# A nanobody against a Rap1a immunity protein domain

The target was a Rap1a immunity protein domain-containing protein from *Pseudoduganella plicata*.

Target sequence: MTGQRLIHDMKADPRTGHNAVQRERAMGYLDGVMDAGAGTIWCPGRKDIPHELNYEVTDDIALLGPEKLKGNAAQLVLAALAAHYPCKPSRGKQ

Starting nanobody, numbered sequentially: QVQLQESGGGLVQAGGSLRVSCAASGRTSDTLFTAWFRQAPGKEREFLAAMVLGVLTSYGDSVRGRFTISRDYAKNSVDLQLDGLRPEDTAVYYCAASSRVISALSASAYQYWGQGTQVTVSS

The two are predicted to dock like this:
């Protein structure tokens, strides 16, 4: 799906049944994309990760211009996560 | 294909400031990551800062608070402002970019590299 579709579905008024279904599907999409990149593209921190990480990522993507929002939502999500939660170089063997 | 050209390097006295710029050409609309690295002789390339999606920033621990990454929309460049320079900051400063999703701190993950600009800080 596009970044624009993801933002629309996540931010739609949940008081209608149609919007609630669209939002649940968008949340499942986000969860899947985040899991696929965890530990390689982005690294979940310990206690500093927000409880509602999917909303933090959606807010970042909502800042993008219309040309970027036409892009692949999975790439946008993972790029945002990589910026906020970078995987640090290994230091355990030093 | 993306081509990167650094500029703005030079000789500066300790405590001084310098601004290095990374101009991109080619298929730049697909770029997701633009980053600055540096390499001193005999050392590995060190991550300094990244501009992600044109709006998000990430900083290496050693330079947080001294260096500032920004986008210059008029020049279509990603710039790094180097403040409080010390002789230890002497290095070749490299711009890198990726059109793929990568681990942002990993130099080996970046697809495109400039030739570098020398920054020399005298005592």
């Amino acid at each position: 799906m596009t970044g624009q579709r993801l933002i629309h579905d996540m931010k739609a008024d949940p008081r209608t049944g149609h919007n609630a279904v669209q939002r649940e599907r968008a949340m499942g999409y986000l969860d899947g994309v985040m899991d696929a990149g965890a530990g390689t593209i982005w690294c979940p921190g310990r206690k500093d990760i927000p409880h509602e990480l999917n909303y933090e990522v959606t807010d970042d993507i909502a800042l993008l211009g219309p040309e970027k929002l036409k892009g692949n939502a999975a790439q946008l999500v993972l790029a945002a996560l990589a910026a906020h939660y970078p995987c640090k170089p290994s230091r355990g063997k030093q | 294909q993306v081509q990167l050209q650094e500029s703005g390097g030079g000789l500066v006295q300790a405590g001084g400031s310098l601004r290095v710029s990374c101009a991109a050409s080619g298929r730049t609309s697909d770029t997701l990551f633009t980053a600055w690295f540096r390499q001193a002789p005999g050392k590995e390339r060190e991550f300094l800062a990244a501009m992600v999606l044109g709006v998000l920033t990430s900083y290496g621990d050693s330079v947080r608070g001294r260096f500032t990454i920004s986008r210059d929309y008029a020049k279509n460049s990603v710039d790094l402002q180097l403040d409080g320079l010390r002789p230890e900051d002497t290095a070749v400063y490299y711009c890198a970019a990726s059109s793929r999703v990568i681990s942002a701190l990993s130099a080996s993950a970046y697809q495109y590299w400039g030739q570098g600009t020398q920054v020399t800080v005298s005592s």

Every structure and outcome here reflects a computed view of the interface, not a laboratory measurement.

## I102L/S103T

In the binder's CDR3, I102 grazed target I41 and A82, while S103 brushed T40, I41 and C87. After I102L/S103T, predicted affinity was lower. L102 held no steady contact and T103 no longer reached C87, though binder T31 gained a backbone hydrogen bond to target K68. These small changes did not clearly explain the decline, and the starting sequence remained the working design.

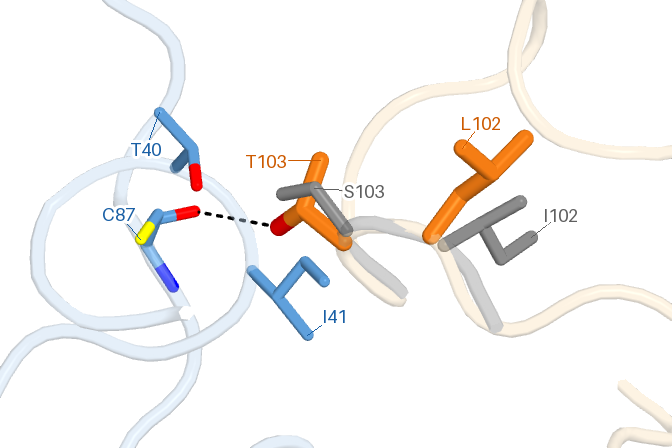
I102L/S103T near target T40, I41 and C87, with old side chains gray, new ones orange and target residues blue. Throughout, dashed lines are the polar contacts of just the one model drawn; some don't hold up in repeat predictions, and the text doesn't count them.

## V52L/L53K/L56R/L105P

In CDR2, V52, L53 and L56 together covered target A79, A80 and A83, with L53 also reaching L64 and L56 reaching D60. CDR3's L105 lay against target P86 and P89. With V52L/L53K/L56R/L105P, modelled binding dropped sharply. No reliable complex emerged, perhaps because charged side chains were costly to bury against alanines.

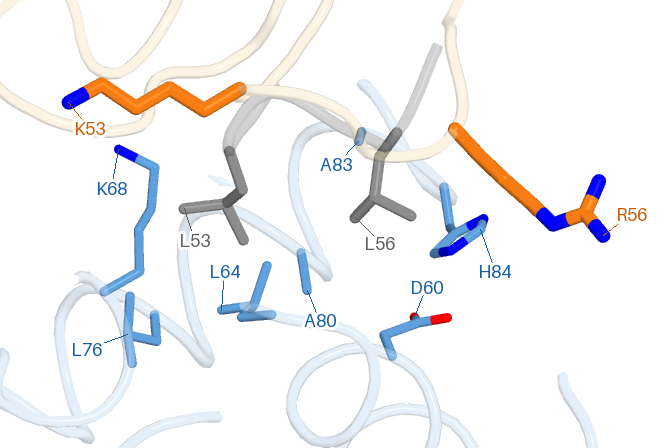
L53K and L56R, overlaid on the earlier pose, near target D60, L64 and A80.

## L32A/L53Y/S58R/V101I

Binder L32 had no steady partner, L53 met target L64, A79 and A80, and S58 skimmed A83 and P86. CDR3's V101 nestled against target I41, Q75 and L78. In the model, L32A/L53Y/S58R/V101I left the binder far worse at binding. Its placement became uncertain; three larger side chains may have crowded the interface.

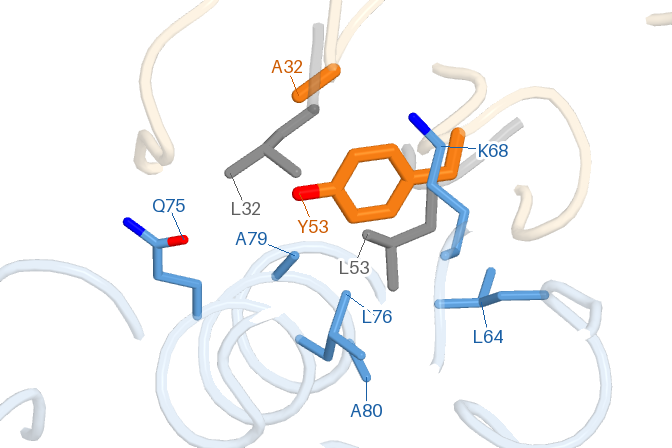
L32A and L53Y near target L64, A79 and A80.

## L53V/L56I/V101S/I102Y

Binder L53 and L56 shared target A80, while V101 and, more lightly, I102 touched target I41. After L53V/L56I/V101S/I102Y, predicted affinity was much lower. The mutant had no dependable pose. Shortening residue 53 and making 101 polar could both have cost hydrophobic contact.

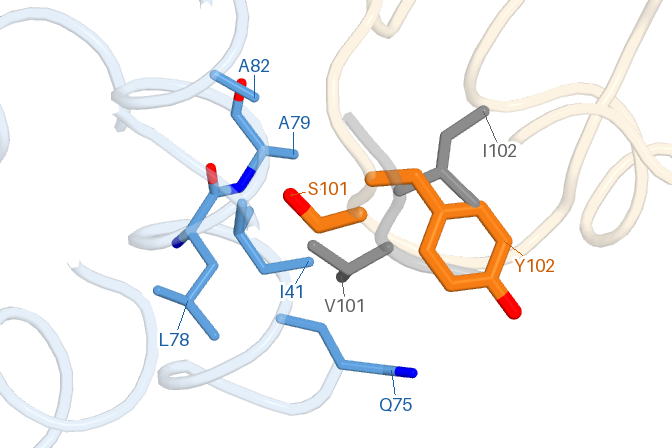
V101S and I102Y, overlaid on the earlier pose, near target I41, Q75 and L78.

## S29T/V101M

CDR1's S29 just reached target K68, and V101 sat among target I41, Q75 and L78. With S29T/V101M, modelled binding fell steeply. No convincing arrangement was found. Methionine's length was the likelier problem, since valine was already in close contact, but the swaps were not separated.

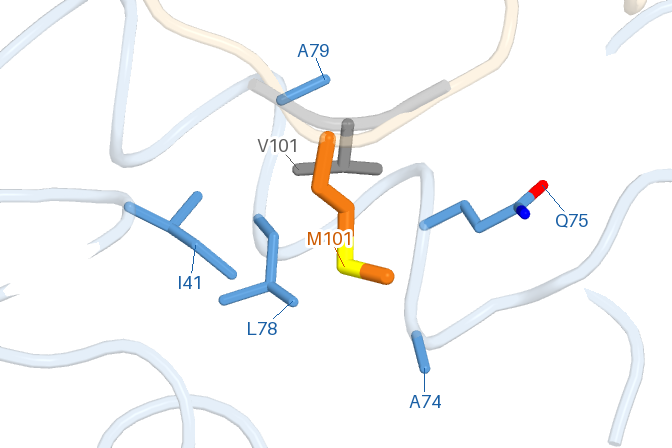
V101M near target I41, Q75 and L78.

## L56I/T57V

Binder L56 rested on target D60, A80 and A83, and its neighbor T57 grazed A83. The model suggested that L56I/T57V left the binder worse at binding. I56 kept leucine's partners and added target H84, V57 lost steady contact, and binder T31 hydrogen-bonded through backbone to target K68. The contacts offered no clear reason for the decline.

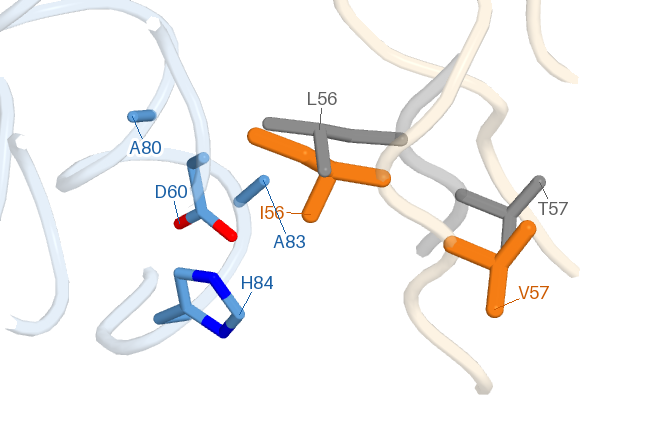
L56I/T57V near target D60, A80, A83 and H84.

## S29R/S108P

Binder S29 made only glancing contact with target K68, and CDR3's S108 had no steady partner. After S29R/S108P, predicted affinity was higher, and this mutant became the working design.

R29 formed a salt bridge with target E67. Target K88 also gained a salt bridge to the binder's framework D61 and packing from L105. Arginine's reach and positive charge plausibly suited the glutamate, although P108, still without steady contact, may have helped by stiffening its loop.

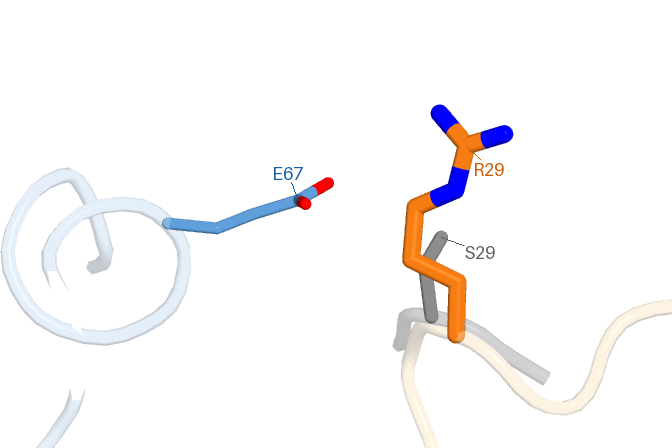
S29R beside target E67.

## L56F/T57W/V101L/I102K

Binder L56 and T57 bordered target A83, while V101 and I102 bordered target I41. With L56F/T57W/V101L/I102K, modelled binding dropped heavily. The complex could not be placed with confidence. Added bulk in two loops or the new charge might have been responsible.

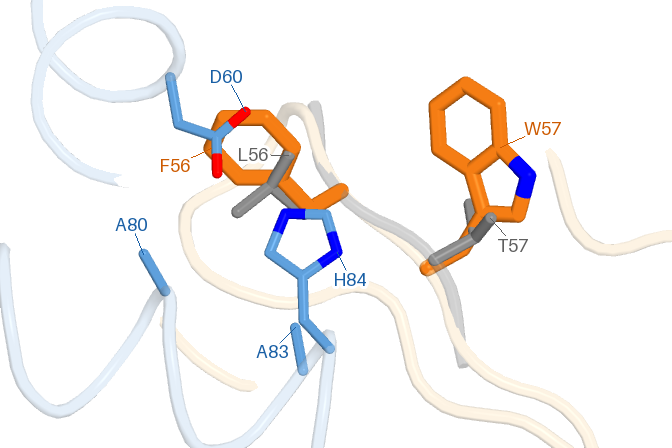
L56F and T57W, overlaid on the earlier pose, near target D60, A80, A83 and H84.

## L56F/L105Q

Binder L56 contacted target D60, A80 and A83, and L105 spanned target P86, K88 and P89. In the model, L56F/L105Q appeared to leave the binder better at binding, and both swaps entered the working design.

F56 kept D60 and A80 but traded A83 for target L64 and H84. Binder L53 shifted from target A80 to L76, and Q105 retained only P86. The ring may have covered the helical surface well, or glutamine may have suited a partly exposed position. Phenylalanine at 56 was evidently tolerable, pointing to its companions in the previous mutant.

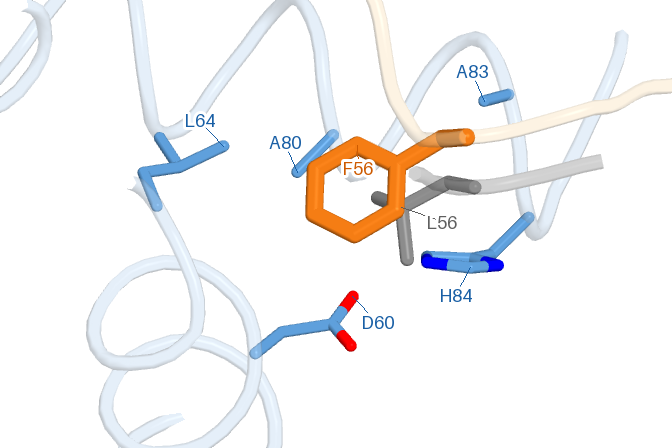
L56F near target D60, L64, A80 and H84.

## F56L/S103P/S106I/A107G

Binder F56 lay across target D60, L64, A80 and H84. In CDR3, S103 lightly touched target T40, I41 and C87, while S106 and A107 had no steady partners. After F56L/S103P/S106I/A107G, predicted affinity was higher, making this the working design.

L56 and L53 recovered their original contacts. P103 packed against target I41, I106 against P89, and binder A104 against A82; G107 remained uninvolved. Replacing serines with nonpolar residues probably extended the hydrophobic interface, though no single swap could be credited.

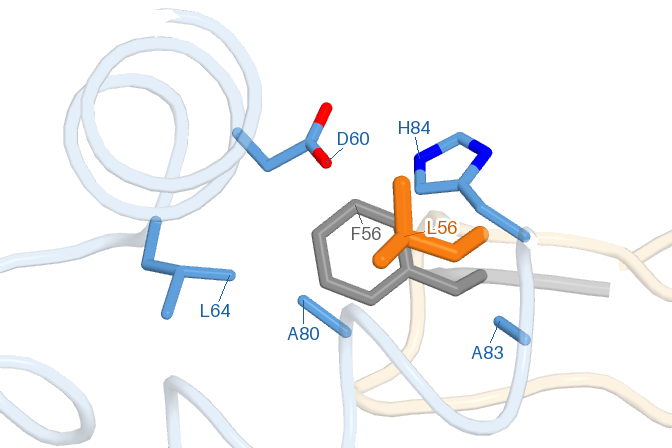
F56L near target D60, L64, A80, A83 and H84.

## F33L/T57I

CDR1's F33 pressed on target A79 and A82, and T57 brushed A83. With F33L/T57I, modelled binding fell greatly. L33 lost steady contact, whereas I57 still brushed A83. Binder V101 exchanged target I41 for A79, A104 left A82, and S58 lost a hydrogen bond to the A83 backbone. Leucine was probably too small to replace the ring over those alanines.

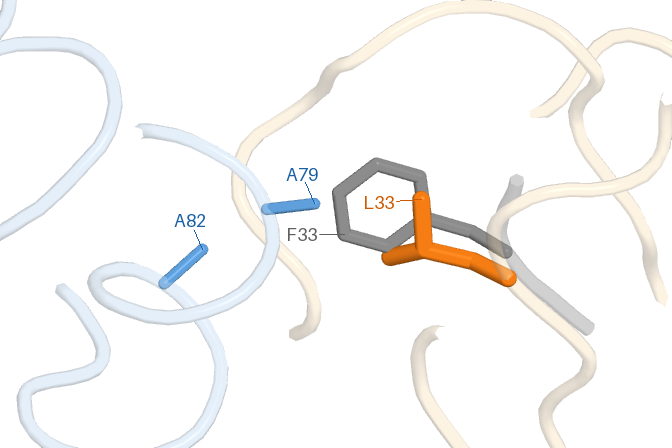
F33L near target A79 and A82.

## L53P/I106T

Binder L53 covered target L64, A79 and A80, and I106 leaned on target P89. The model indicated that L53P/I106T left the binder much worse at binding. P53 kept only L64, T106 had no steady partner, and binder L56 lost A83. A backbone hydrogen bond from binder T31 to target K68 apparently could not offset the lost nonpolar packing.

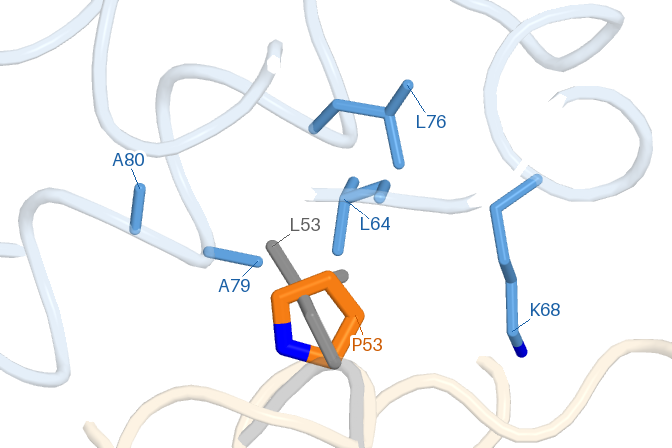
L53P near target L64, A79 and A80.

## F33W/V52W/T57D/I106D

Binder F33 and V52 shared target A79, T57 skimmed A83, and I106 met P89. After F33W/V52W/T57D/I106D, predicted affinity was far lower. No trustworthy pose remained. The tryptophans may have overfilled the space above the helix, while the aspartates brought charge to nonpolar neighbors.

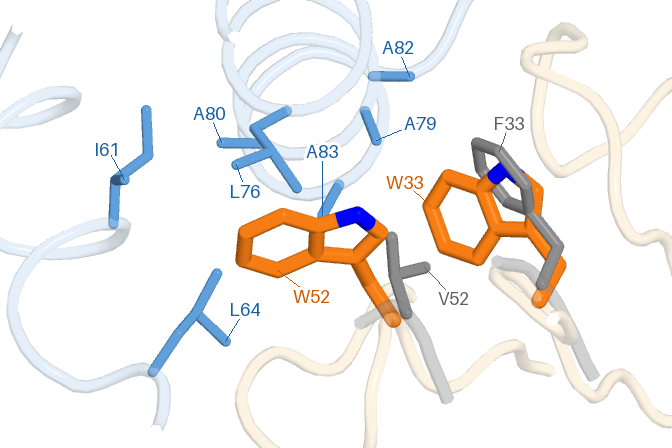
F33W and V52W near target A79, A82 and A83.

## R29Y/V52Y/T57I/P103K

Binder R29 paired with target E67, V52 sat on A79 and A83, T57 grazed A83, and P103 met I41. With R29Y/V52Y/T57I/P103K, modelled binding dropped sharply. The binder's position was unresolved. Tyrosine could not preserve the salt bridge, and bulk at 52 or charge at 103 may have added to the cost.

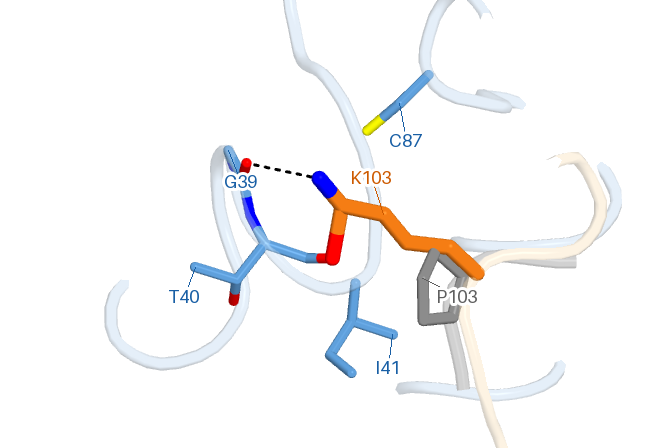
P103K near target T40, I41 and C87.

## F33L/S58G

Binder F33 contacted target A79 and A82, while S58 packed against A83 and hydrogen-bonded to its backbone. In the model, F33L/S58G left the binder far worse at binding. No credible complex formed. Glycine lacked serine's hydroxyl, and this second setback involving F33L also supported a role for the ring.

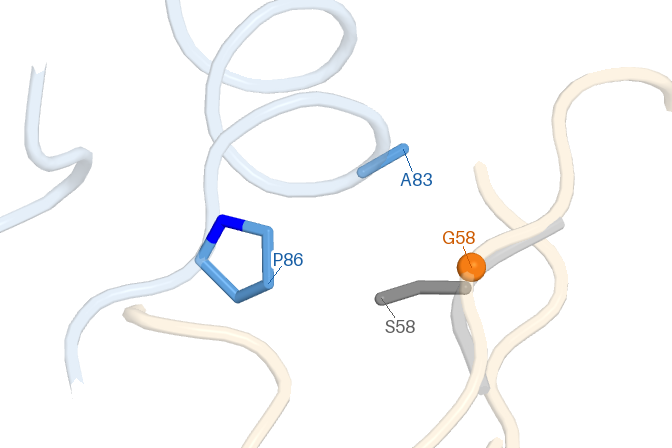
S58G near target A83 and P86.

## L56G/I102V

Binder L56 rested on target D60, A80 and A83, and I102 grazed I41 and A82. After L56G/I102V, predicted affinity was much lower. The pose shifted, with G56 just reaching A83 and V102 just reaching I41. Binder S58 moved from A83 to P86, and D61 lost its salt bridge to target K88. Binder R29 and V101 gained backbone hydrogen bonds to target K68 and Q75, respectively, but these apparently could not replace leucine's support.

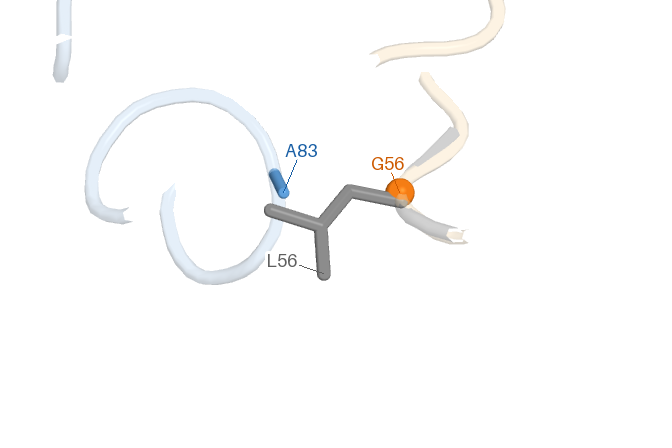
L56G near target A83, with the old binder overlaid on the new pose.

## S58G/P103I

Binder S58 held the backbone of target A83, and P103 lay against I41. With S58G/P103I, modelled binding fell steeply. The pose was again uncertain. Losing the hydroxyl and losing proline's loop constraint were both plausible causes.

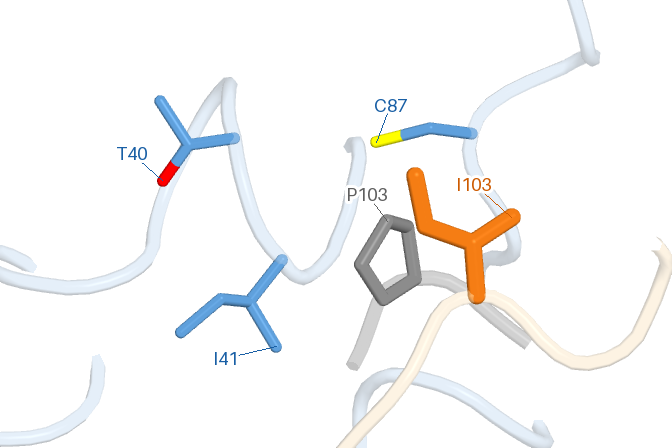
P103I near target T40, I41 and C87.

## What the predictions favored

The best design came from the F56L/S103P/S106I/A107G mutant and differed from the start by S29R/S103P/L105Q/S106I/A107G/S108P. Its interface was confidently modelled, and its predicted binding was far better than the starting nanobody's.

Final sequence: QVQLQESGGGLVQAGGSLRVSCAASGRTRDTLFTAWFRQAPGKEREFLAAMVLGVLTSYGDSVRGRFTISRDYAKNSVDLQLDGLRPEDTAVYYCAASSRVIPAQIGPAYQYWGQGTQVTVSS

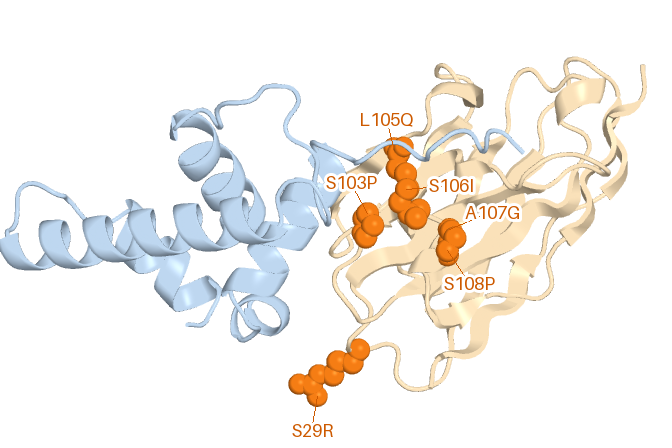
The final complex, with the target pale blue, the binder pale orange and side chains that differ from the start as orange spheres.

The predictions favored close nonpolar packing over target A79, A80, A82 and A83, whose small side chains probably required the binder to supply well-fitted bulk. That meant phenylalanine at binder 33, valine at 52, leucine at 53, and leucine or phenylalanine at 56. Valine at 101 fitted against target I41, Q75 and L78. Proline at 103 and isoleucine at 106 extended the packing to target I41 and P89, with A104 against A82 and Q105 against P86.

Around this core, the favored polar partners were arginine at binder 29 for target E67, serine at 58 for the A83 backbone, and aspartate at 61 for K88.

The predictions disfavored mutants that shrank binder 33, 53 or 56, enlarged 52, replaced V101 or S58, or put charge into the nonpolar core. Because swaps always came in groups, these preferences remained inferences about individual positions.